# Minibinder variants against B9 domain-containing protein 1

The target is B9 domain-containing protein 1 from Viridiplantae.

Target sequence: MAKAEASFFTVIVTGQIEFADIPSCDNAYCKYAIVHGDDWTHLDGPEDGISQITRKTSSGPEQKLVWNFPVEVTYKATNAFGWPQLILSVYEIDAMGRDIIKGYGCVHLPIASGNFVRTVPLYKPLSASIAQQFINWATGRPAEFSNPKFPAMGEGREVTRVQSTGHASVALNVITKDMATFGYSEAKGAAVRVAI

Starting binder sequence: SNGDIKEDLEEIFEEIIEEVEEFIEEHKDDPDLKIKVEQFAIDRLFEALMEIKEEYGNDKEVLEKFPDMAEKVFEIVEELLKENQ

This is the structural model for those sequences.
């Protein structure tokens, strides 16, 4: 009887963008957006947000731009392709009131239930080709475009075309429902692939 | 706004191109012009991506059209730089 089996699985995410560590930046806010594939349906919560401006609290080592800005979303999907990704951008406001982009980063939402903390490298693309790859990836362009191995490509051919600006810390709590019916065992493998 | 994605993307495209043209004119004697113009266009496109995502979320049309628009912007930037060397 098909009525007893789920026709989709559900992913519930609650978490926060905790802070960023950007040595060249004294005050900043962040924006987030979540991107996912066509077979994913947004059910609840804001898929994007803009944090408050924060400042480093004192001079010295371990200064951080602390936001603790919430990320709370719910999705349903029929397959694991196009797994949602959180895209971050960080902006500093200069003395003239202009927003200066200090870095971009992205991270897949965790593929298994649990509590996770993700260190998200922040970079500025220095070339049009790398920027295009990031944009293609962030918008879920056809499967032939792979995830830019954005800091992991430090060994790669495009290393001189990005500038590392720091990192952000994102805490994510994930609850999944009915994943076993649609690929729960794939979730274990996908966690390894996401790290790549 | 009316939320017409095509109209919004066309406005963003035209705005970015105008801003790039102005940036080139203001910096045409700068020996680092190419690098600076590319960086300017990259920053504007990323800002536009986040603004569009804020307004439309993960709308399929946005996700399909934005990367094509970005490609066109980079192509035009390259053409403009050749004209102003």
């Amino acid at each position: 009887m098909a009525k007893a089996e789920a026709s989709f699985f559900t992913v519930i995410v609650t978490g926060q963008i905790e802070f960023a560590d950007i040595p060249s930046c004294d005050n900043a806010y962040c924006k987030y957006a979540i991107v996912h594939g066509d077979d994913w349906t947004h059910l609840d919560g804001p898929e994007d947000g803009i944090s408050q401006i924060t400042r480093k609290t004192s001079s010295g080592p371990e200064q951080k731009l602390v936001w603790n800005f919430p990320v709370e979303v719910t999705y349903k999907a029929t397959n694991a392709f196009g797994w949602p990704q959180l895209i971050l951008s960080v902006y500093e406001i200069d003395a003239m009131g202009r927003d200066i982009i200090k870095g971009y980063g992205c991270v897949h939402l965790p593929i298994a239930s649990g509590n996770f903390v993700r260190t998200v490298p922040l970079y500025k693309p220095l070339s049009a080709s790398i920027a295009q790859q990031f944009i293609n990836w962030a918008t879920g362009r056809p499967a032939e475009f792979s995830n830019p191995k954005f800091p992991a490509m430090g060994e790669g051919r495009e290393v001189t075309r990005v500038q590392s600006t720091g990192h952000a810390s994102v805490a994510l709590n994930v609850i999944t429902k009915d994943m076993a019916t649609f690929g729960y065992s794939e979730a274990k493998g996908a966690a390894v692939r996401v790290a790549i | 706004s009316n939320g017409d994605i095509k109209e919004d993307l066309e406005e963003i495209f035209e705005e970015i191109i105008e801003e790039v043209e102005e940036f080139i004119e203001e910096h045409k004697d700068d020996p680092d012009l190419k690098i600076k113009v590319e960086q300017f266009a990259i920053d504007r496109l990323f800002e536009a991506l986040m603004e569009i995502k804020e307004e439309y979320g993960n709308d399929k049309e946005v996700l399909e059209k934005f990367p094509d628009m970005a490609e066109k912007v980079f192509e035009i930037v390259e053409e403009l730089l050749k004209e102003n060397q």

All structures and binding outcomes here were computed, not measured.

## Edges of the interface

The Q39K/G57S variant changed binder Gln39, which hydrogen-bonded to the backbone of target Pro125, and loop residue Gly57, which had no stable contact. Set against the starting baseline, its predicted binding was inferior. It could not be placed reliably on the target, so neither change could be singled out.

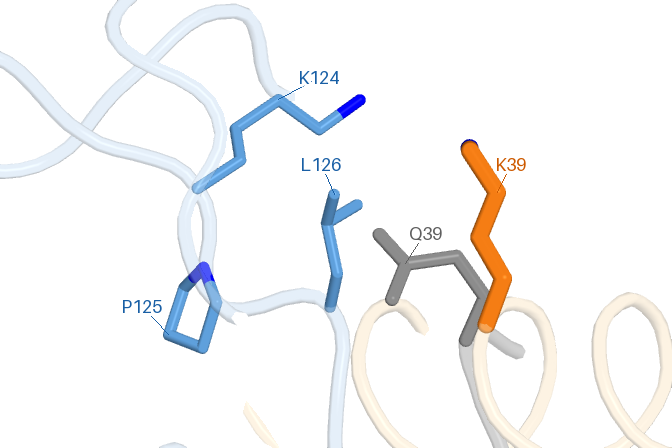
Q39K near target Lys124, Pro125 and Leu126, with the old side chain in gray, the new one in orange and target residues in blue. The close-ups each come from a single predicted structure, whose polar contacts are dashed; the text goes by what most predictions agree on, which may be fewer bonds.

E64S replaced a helix 3 glutamate that made no lasting target contact. The variant was predicted to perform better and became the baseline. Ser64 only grazed target Arg141, but binder Glu38 gained a hydrogen bond to the target's Ala128 backbone, and binder Asp43 a salt bridge to target Lys124. The benefit may have been indirect.

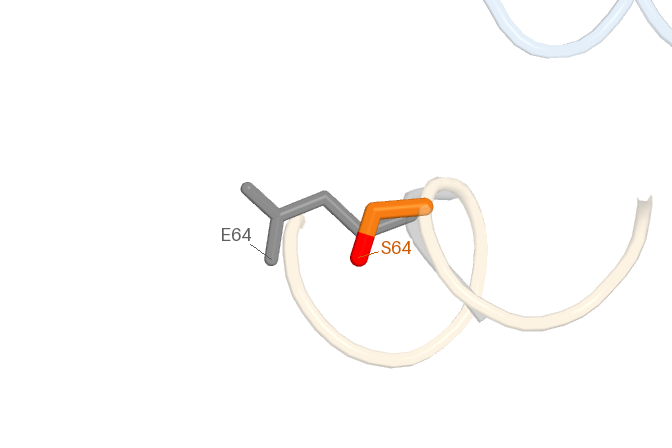
E64S, with no target residue near enough to be drawn.

S64V put valine in place of that serine and its faint contact with target Arg141. It impaired predicted binding and left the binder's placement uncertain. Valine's branched side chain may have suited this helical position less well than a small polar one.

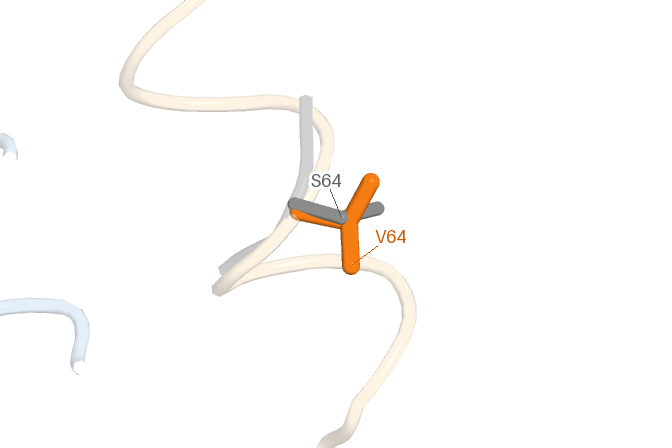
S64V, shown without target residues because none lay close enough.

## The target's strands and neighboring helix

K53S/F74N changed binder Lys53 in helix 2, which lay against target Ala33 and Val35, and Phe74 in helix 3, which rested on target Ala128 and Ala131. Predicted affinity fell sharply, and no reliable complex emerged. Shorter polar side chains probably gave up nonpolar packing, though the two effects could not be separated.

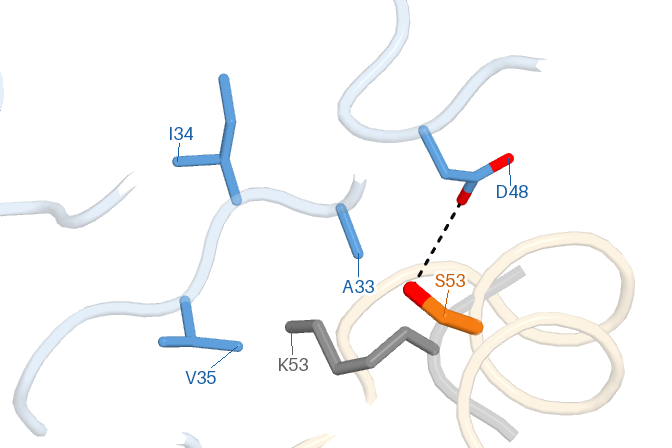
K53S beside target Ala33, Ile34, Val35 and Asp48.

K53F gave an aromatic ring to the same position over target Ala33 and Val35. Its predicted binding was superior, and it became the baseline. Phe53 kept both contacts and reached target Ile87, suggesting that a ring covered this hydrophobic strand surface better than lysine's flexible, charged chain.

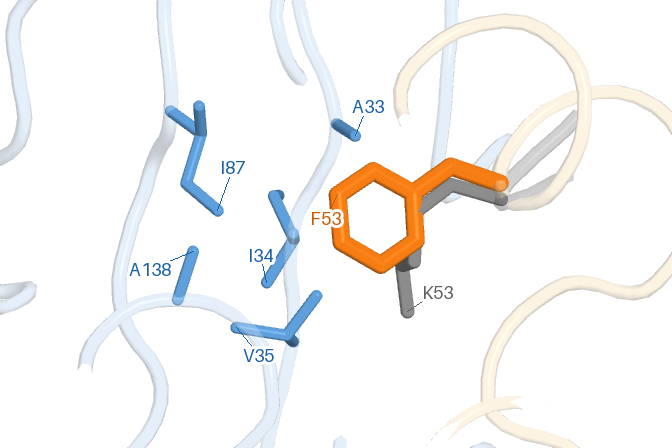
K53F among target Ala33, Ile34, Val35, Ile87 and Ala138.

E38I replaced binder Glu38 in helix 2, which contacted target Ser127 and Ala128 and hydrogen-bonded to the latter's backbone. The variant was predicted to perform on par with the baseline and was not kept. Ile38 merely brushed target Leu126 and Ala128, so the glutamate's contacts appeared dispensable.

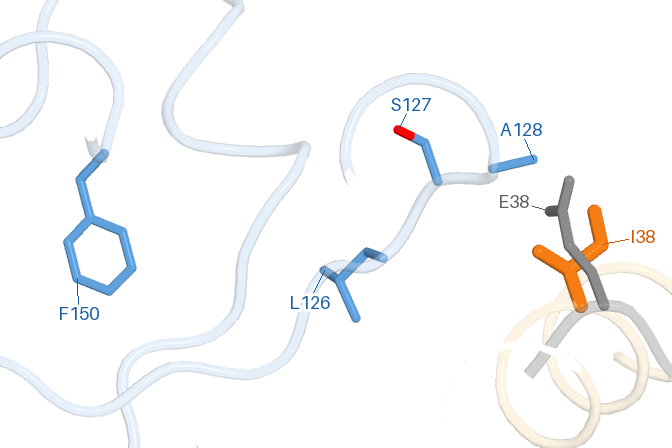
E38I near target Leu126, Ser127, Ala128 and Phe150.

L49F enlarged a helix 2 leucine that lightly touched target Ile135, Ala138 and Thr139. It impaired modelled binding. Phe49 packed against target Val35, Ile87 and Thr139, but binder Phe53 lost target Ile87 and binder Phe46 lost target Ala131. Despite some new contacts elsewhere, the extra ring probably crowded its neighbors.

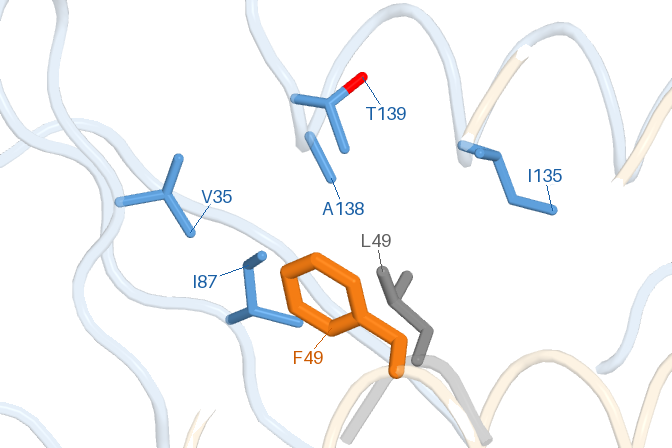
L49F with target Val35, Ile87, Ile135, Ala138 and Thr139.

I42Y/M50K changed two helix 2 residues: Ile42, which sat on target Ser127 and Ala131, and Met50, which sat on target Lys31, Tyr32 and Ser89. Predicted affinity decreased greatly, with no dependable binding arrangement. Tyrosine may have been too bulky, or lysine may have been repelled by target Lys31.

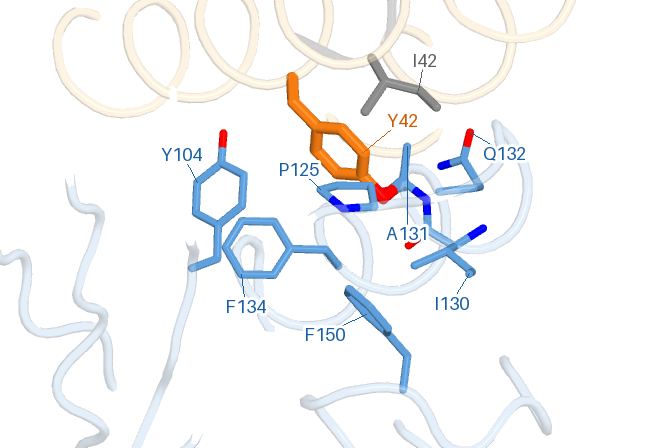
I42Y amid target Tyr104, Pro125, Ile130, Ala131, Gln132, Phe134 and Phe150.

E38D/F74D placed aspartates at binder Glu38, which met target Ser127 and Ala128, and Phe74, which covered target Ala128 and Ala131. Its predicted binding was far inferior to the baseline's. Asp38 held no stable contact, and Asp74 scarcely reached target Ala128. Since position 38 had tolerated isoleucine, trading the ring for a charge beside two alanines was the likelier cause.

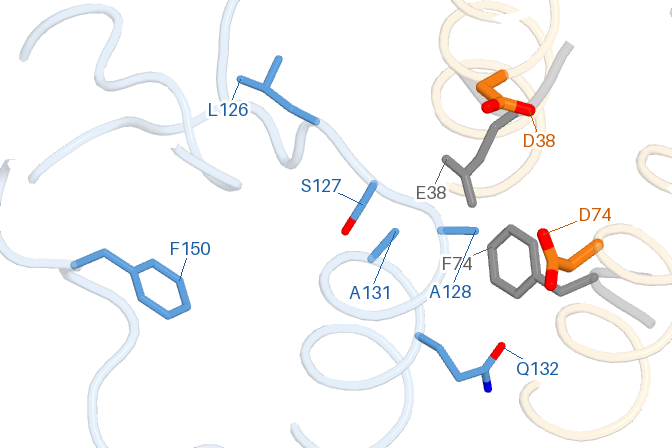
F74D and E38D with target Leu126, Ser127, Ala128, Ala131, Gln132 and Phe150.

## Around target Lys31 and Asp48

E54D shortened a helix 2 glutamate that formed a salt bridge with target Lys31. The variant was predicted to perform worse than the baseline. Asp54 lost the bridge and lay near target Asp48, probably exchanging attraction for repulsion.

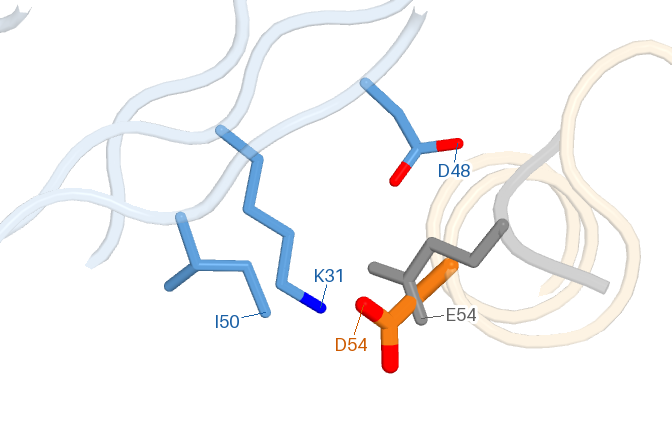
E54D near target Lys31, Asp48 and Ile50.

E54L made the same salt-bridging position nonpolar. It impaired predicted binding. Leu54 packed against target Asp48, while binder Glu51 took over the bridge to target Lys31. A large hydrophobic group beside a carboxylate may have been poor compensation for the original pairing.

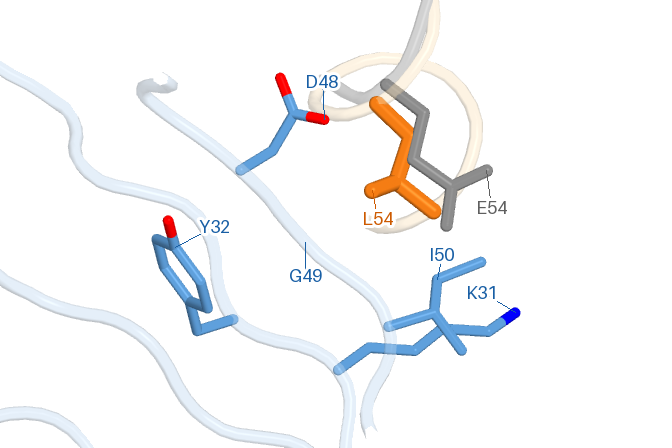
E54L with target Lys31, Tyr32, Asp48, Gly49 and Ile50.

## The face of binder helix 3

P67R/D68E/E75Y/E78F changed four binder residues. Pro67 made a backbone hydrogen bond to target Gln132 and packed against target Ile135 and Thr139, while the other three had no persistent contact. Predicted affinity decreased. Arg67 touched target Asn136 and hydrogen-bonded to Thr139 but lost the Gln132 and Ile135 contacts, and the other new residues stayed unengaged. The loss at position 67 may have mattered, but it was not tested alone.

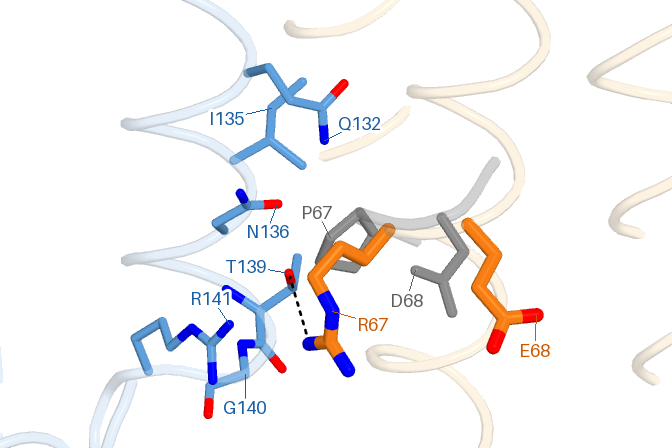
P67R and D68E beside target Gln132, Ile135, Asn136, Thr139, Gly140 and Arg141.

F74W enlarged the binder ring lying on target Ala128 and Ala131. Its predicted binding was about the same as the baseline's, so Phe74 stayed. Trp74 kept both contacts, reached target Phe150 and hydrogen-bonded to target Gln132, while binder Glu71 lost its backbone bond to that glutamine. Either ring seemed sufficient to cover the alanines.

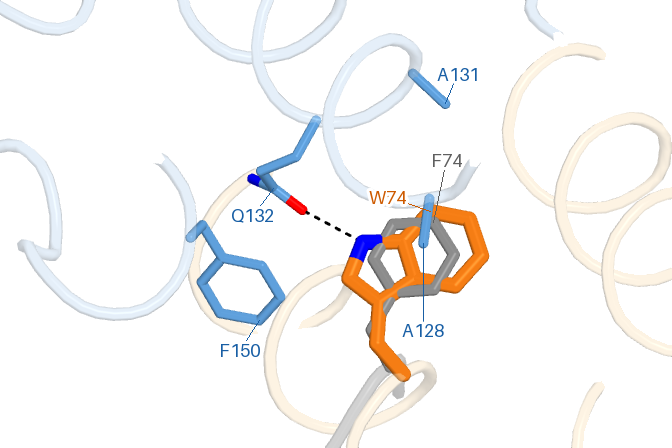
F74W with target Ala128, Ala131, Gln132 and Phe150.

## Along binder helix 2 and across to helix 3

E47K/M50F changed binder Glu47, which grazed target Tyr91, and Met50, which rested on target Lys31, Tyr32 and Ser89. The variant was predicted to perform better and became the baseline. Lys47 still only grazed Tyr91, whereas Phe50 kept methionine's contacts and added target Ala33, Ile87 and Leu88. Broader coverage of the strands was a plausible reason, though neither change was isolated.

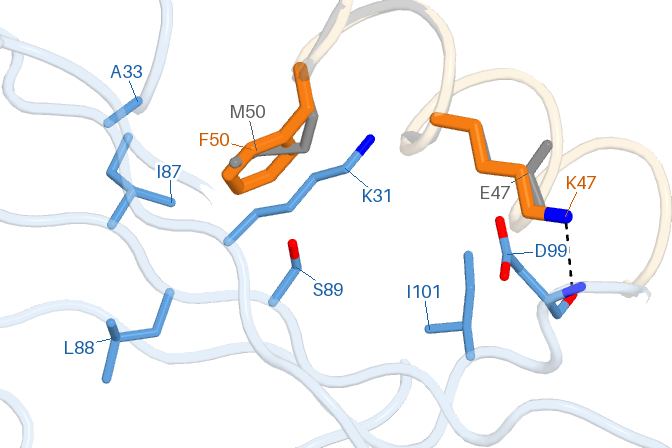
M50F and E47K with target Lys31, Ala33, Ile87, Leu88, Ser89, Asp99 and Ile101.

D43S/E54A changed binder Asp43, which lay against target Ile101, and Glu54, which by then only brushed target Asp48. The pair improved predicted binding and was carried forward. Ser43 contacted target Ile100 and Ile101 and hydrogen-bonded to the Ile101 backbone, and Ala54 packed against Asp48. Binder Phe23, Glu26 and Phe40 also engaged target Arg98, while helix 3 lost some contacts. Smaller, uncharged side chains may have let the binder settle closer to the strands, and position 54 no longer had a salt bridge to lose.

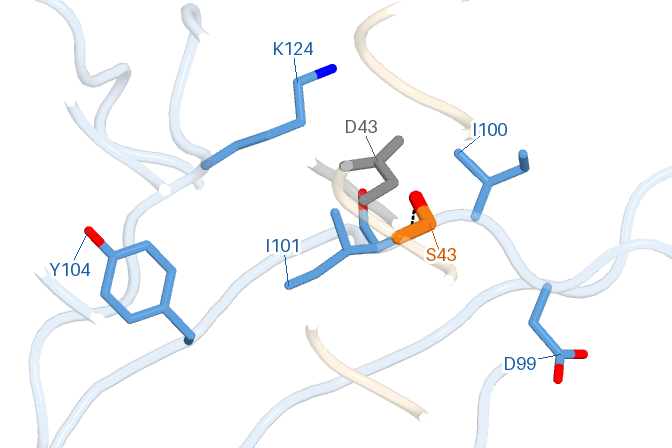
D43S beside target Asp99, Ile100, Ile101, Tyr104 and Lys124.

E38L/E51D/P67A/A70S changed four binder residues. Glu38 skimmed target Leu126, Glu51 paired with target Lys31, and Ala70 touched target Ile135. Pro67 bonded through its backbone to target Gln132 and contacted target Ile135, Asn136 and Thr139. Predicted affinity increased, and the variant became the baseline. Leu38 packed against target Ser127 and Ala128, and Asp51 kept the salt bridge. Ala67 retained the backbone bond and met target Arg141, which also paired with binder Asp68. Ser70 stayed on Ile135 and added a hydrogen bond to Gln132. A better fit along the target helix may have helped, but no single change could be credited.

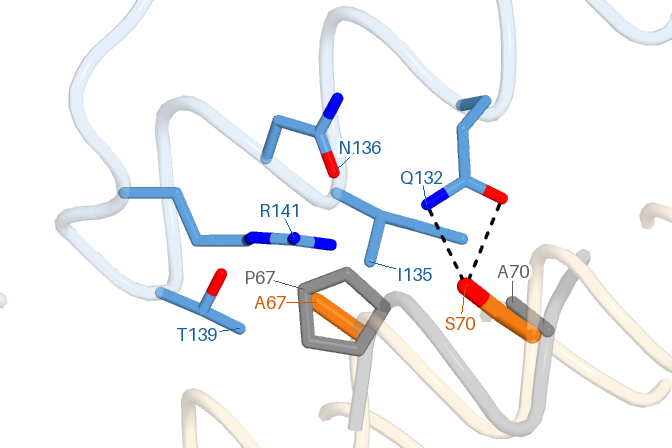
P67A and A70S with target Gln132, Ile135, Asn136, Thr139 and Arg141.

## The resulting design and the target's preferences

The best design carried E38L/D43S/E47K/M50F/E51D/K53F/E54A/E64S/P67A/A70S. It was predicted to bind far better than the starting binder, with a confidently modelled interface.

Final binder sequence: SNGDIKEDLEEIFEEIIEEVEEFIEEHKDDPDLKIKVLQFAISRLFKALFDIFAEYGNDKEVLSKFADMSEKVFEIVEELLKENQ

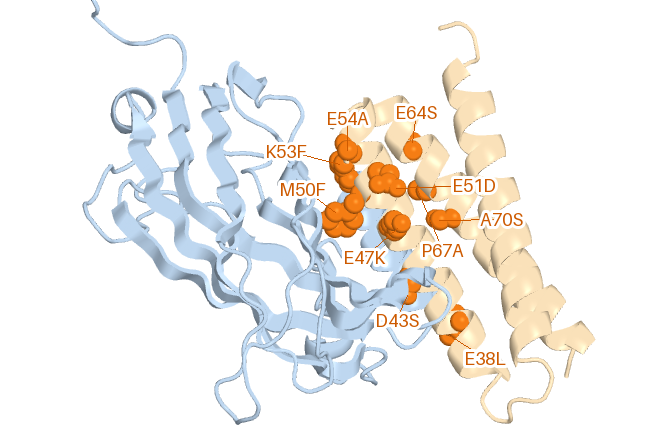
The whole final complex, with the target in pale blue, the binder in pale orange and side chains that differ from the start as orange spheres.

The predictions favored a hydrophobic core built on binder helix 2. Phe50 and Phe53 covered the target strands around Ala33 and Ile87, while Ile42 and Phe46, which were retained throughout, lay against target Pro125 and Ala131. From helix 3, either phenylalanine or tryptophan at position 74 covered target Ala128 and Ala131.

Around this core, the favored design had small side chains at binder positions 43, 54, 64, 67 and 70, with Ser43 bonding to the target's Ile101 backbone and Ser70 to target Gln132. Complementary charges lined the rim: binder Glu26, Lys47, Asp51 and Lys60 paired with target Arg98, Asp99, Lys31 and Asp38 respectively, and binder Asp68 and Glu71 with target Arg141. Most of these features were never tested individually.

The predictions disfavored an extra ring at binder position 49, valine at 64, and aspartate or leucine at 54. The steepest predicted losses came from paired changes that put polar or charged side chains into the core, so the models favored keeping that core nonpolar without overfilling it.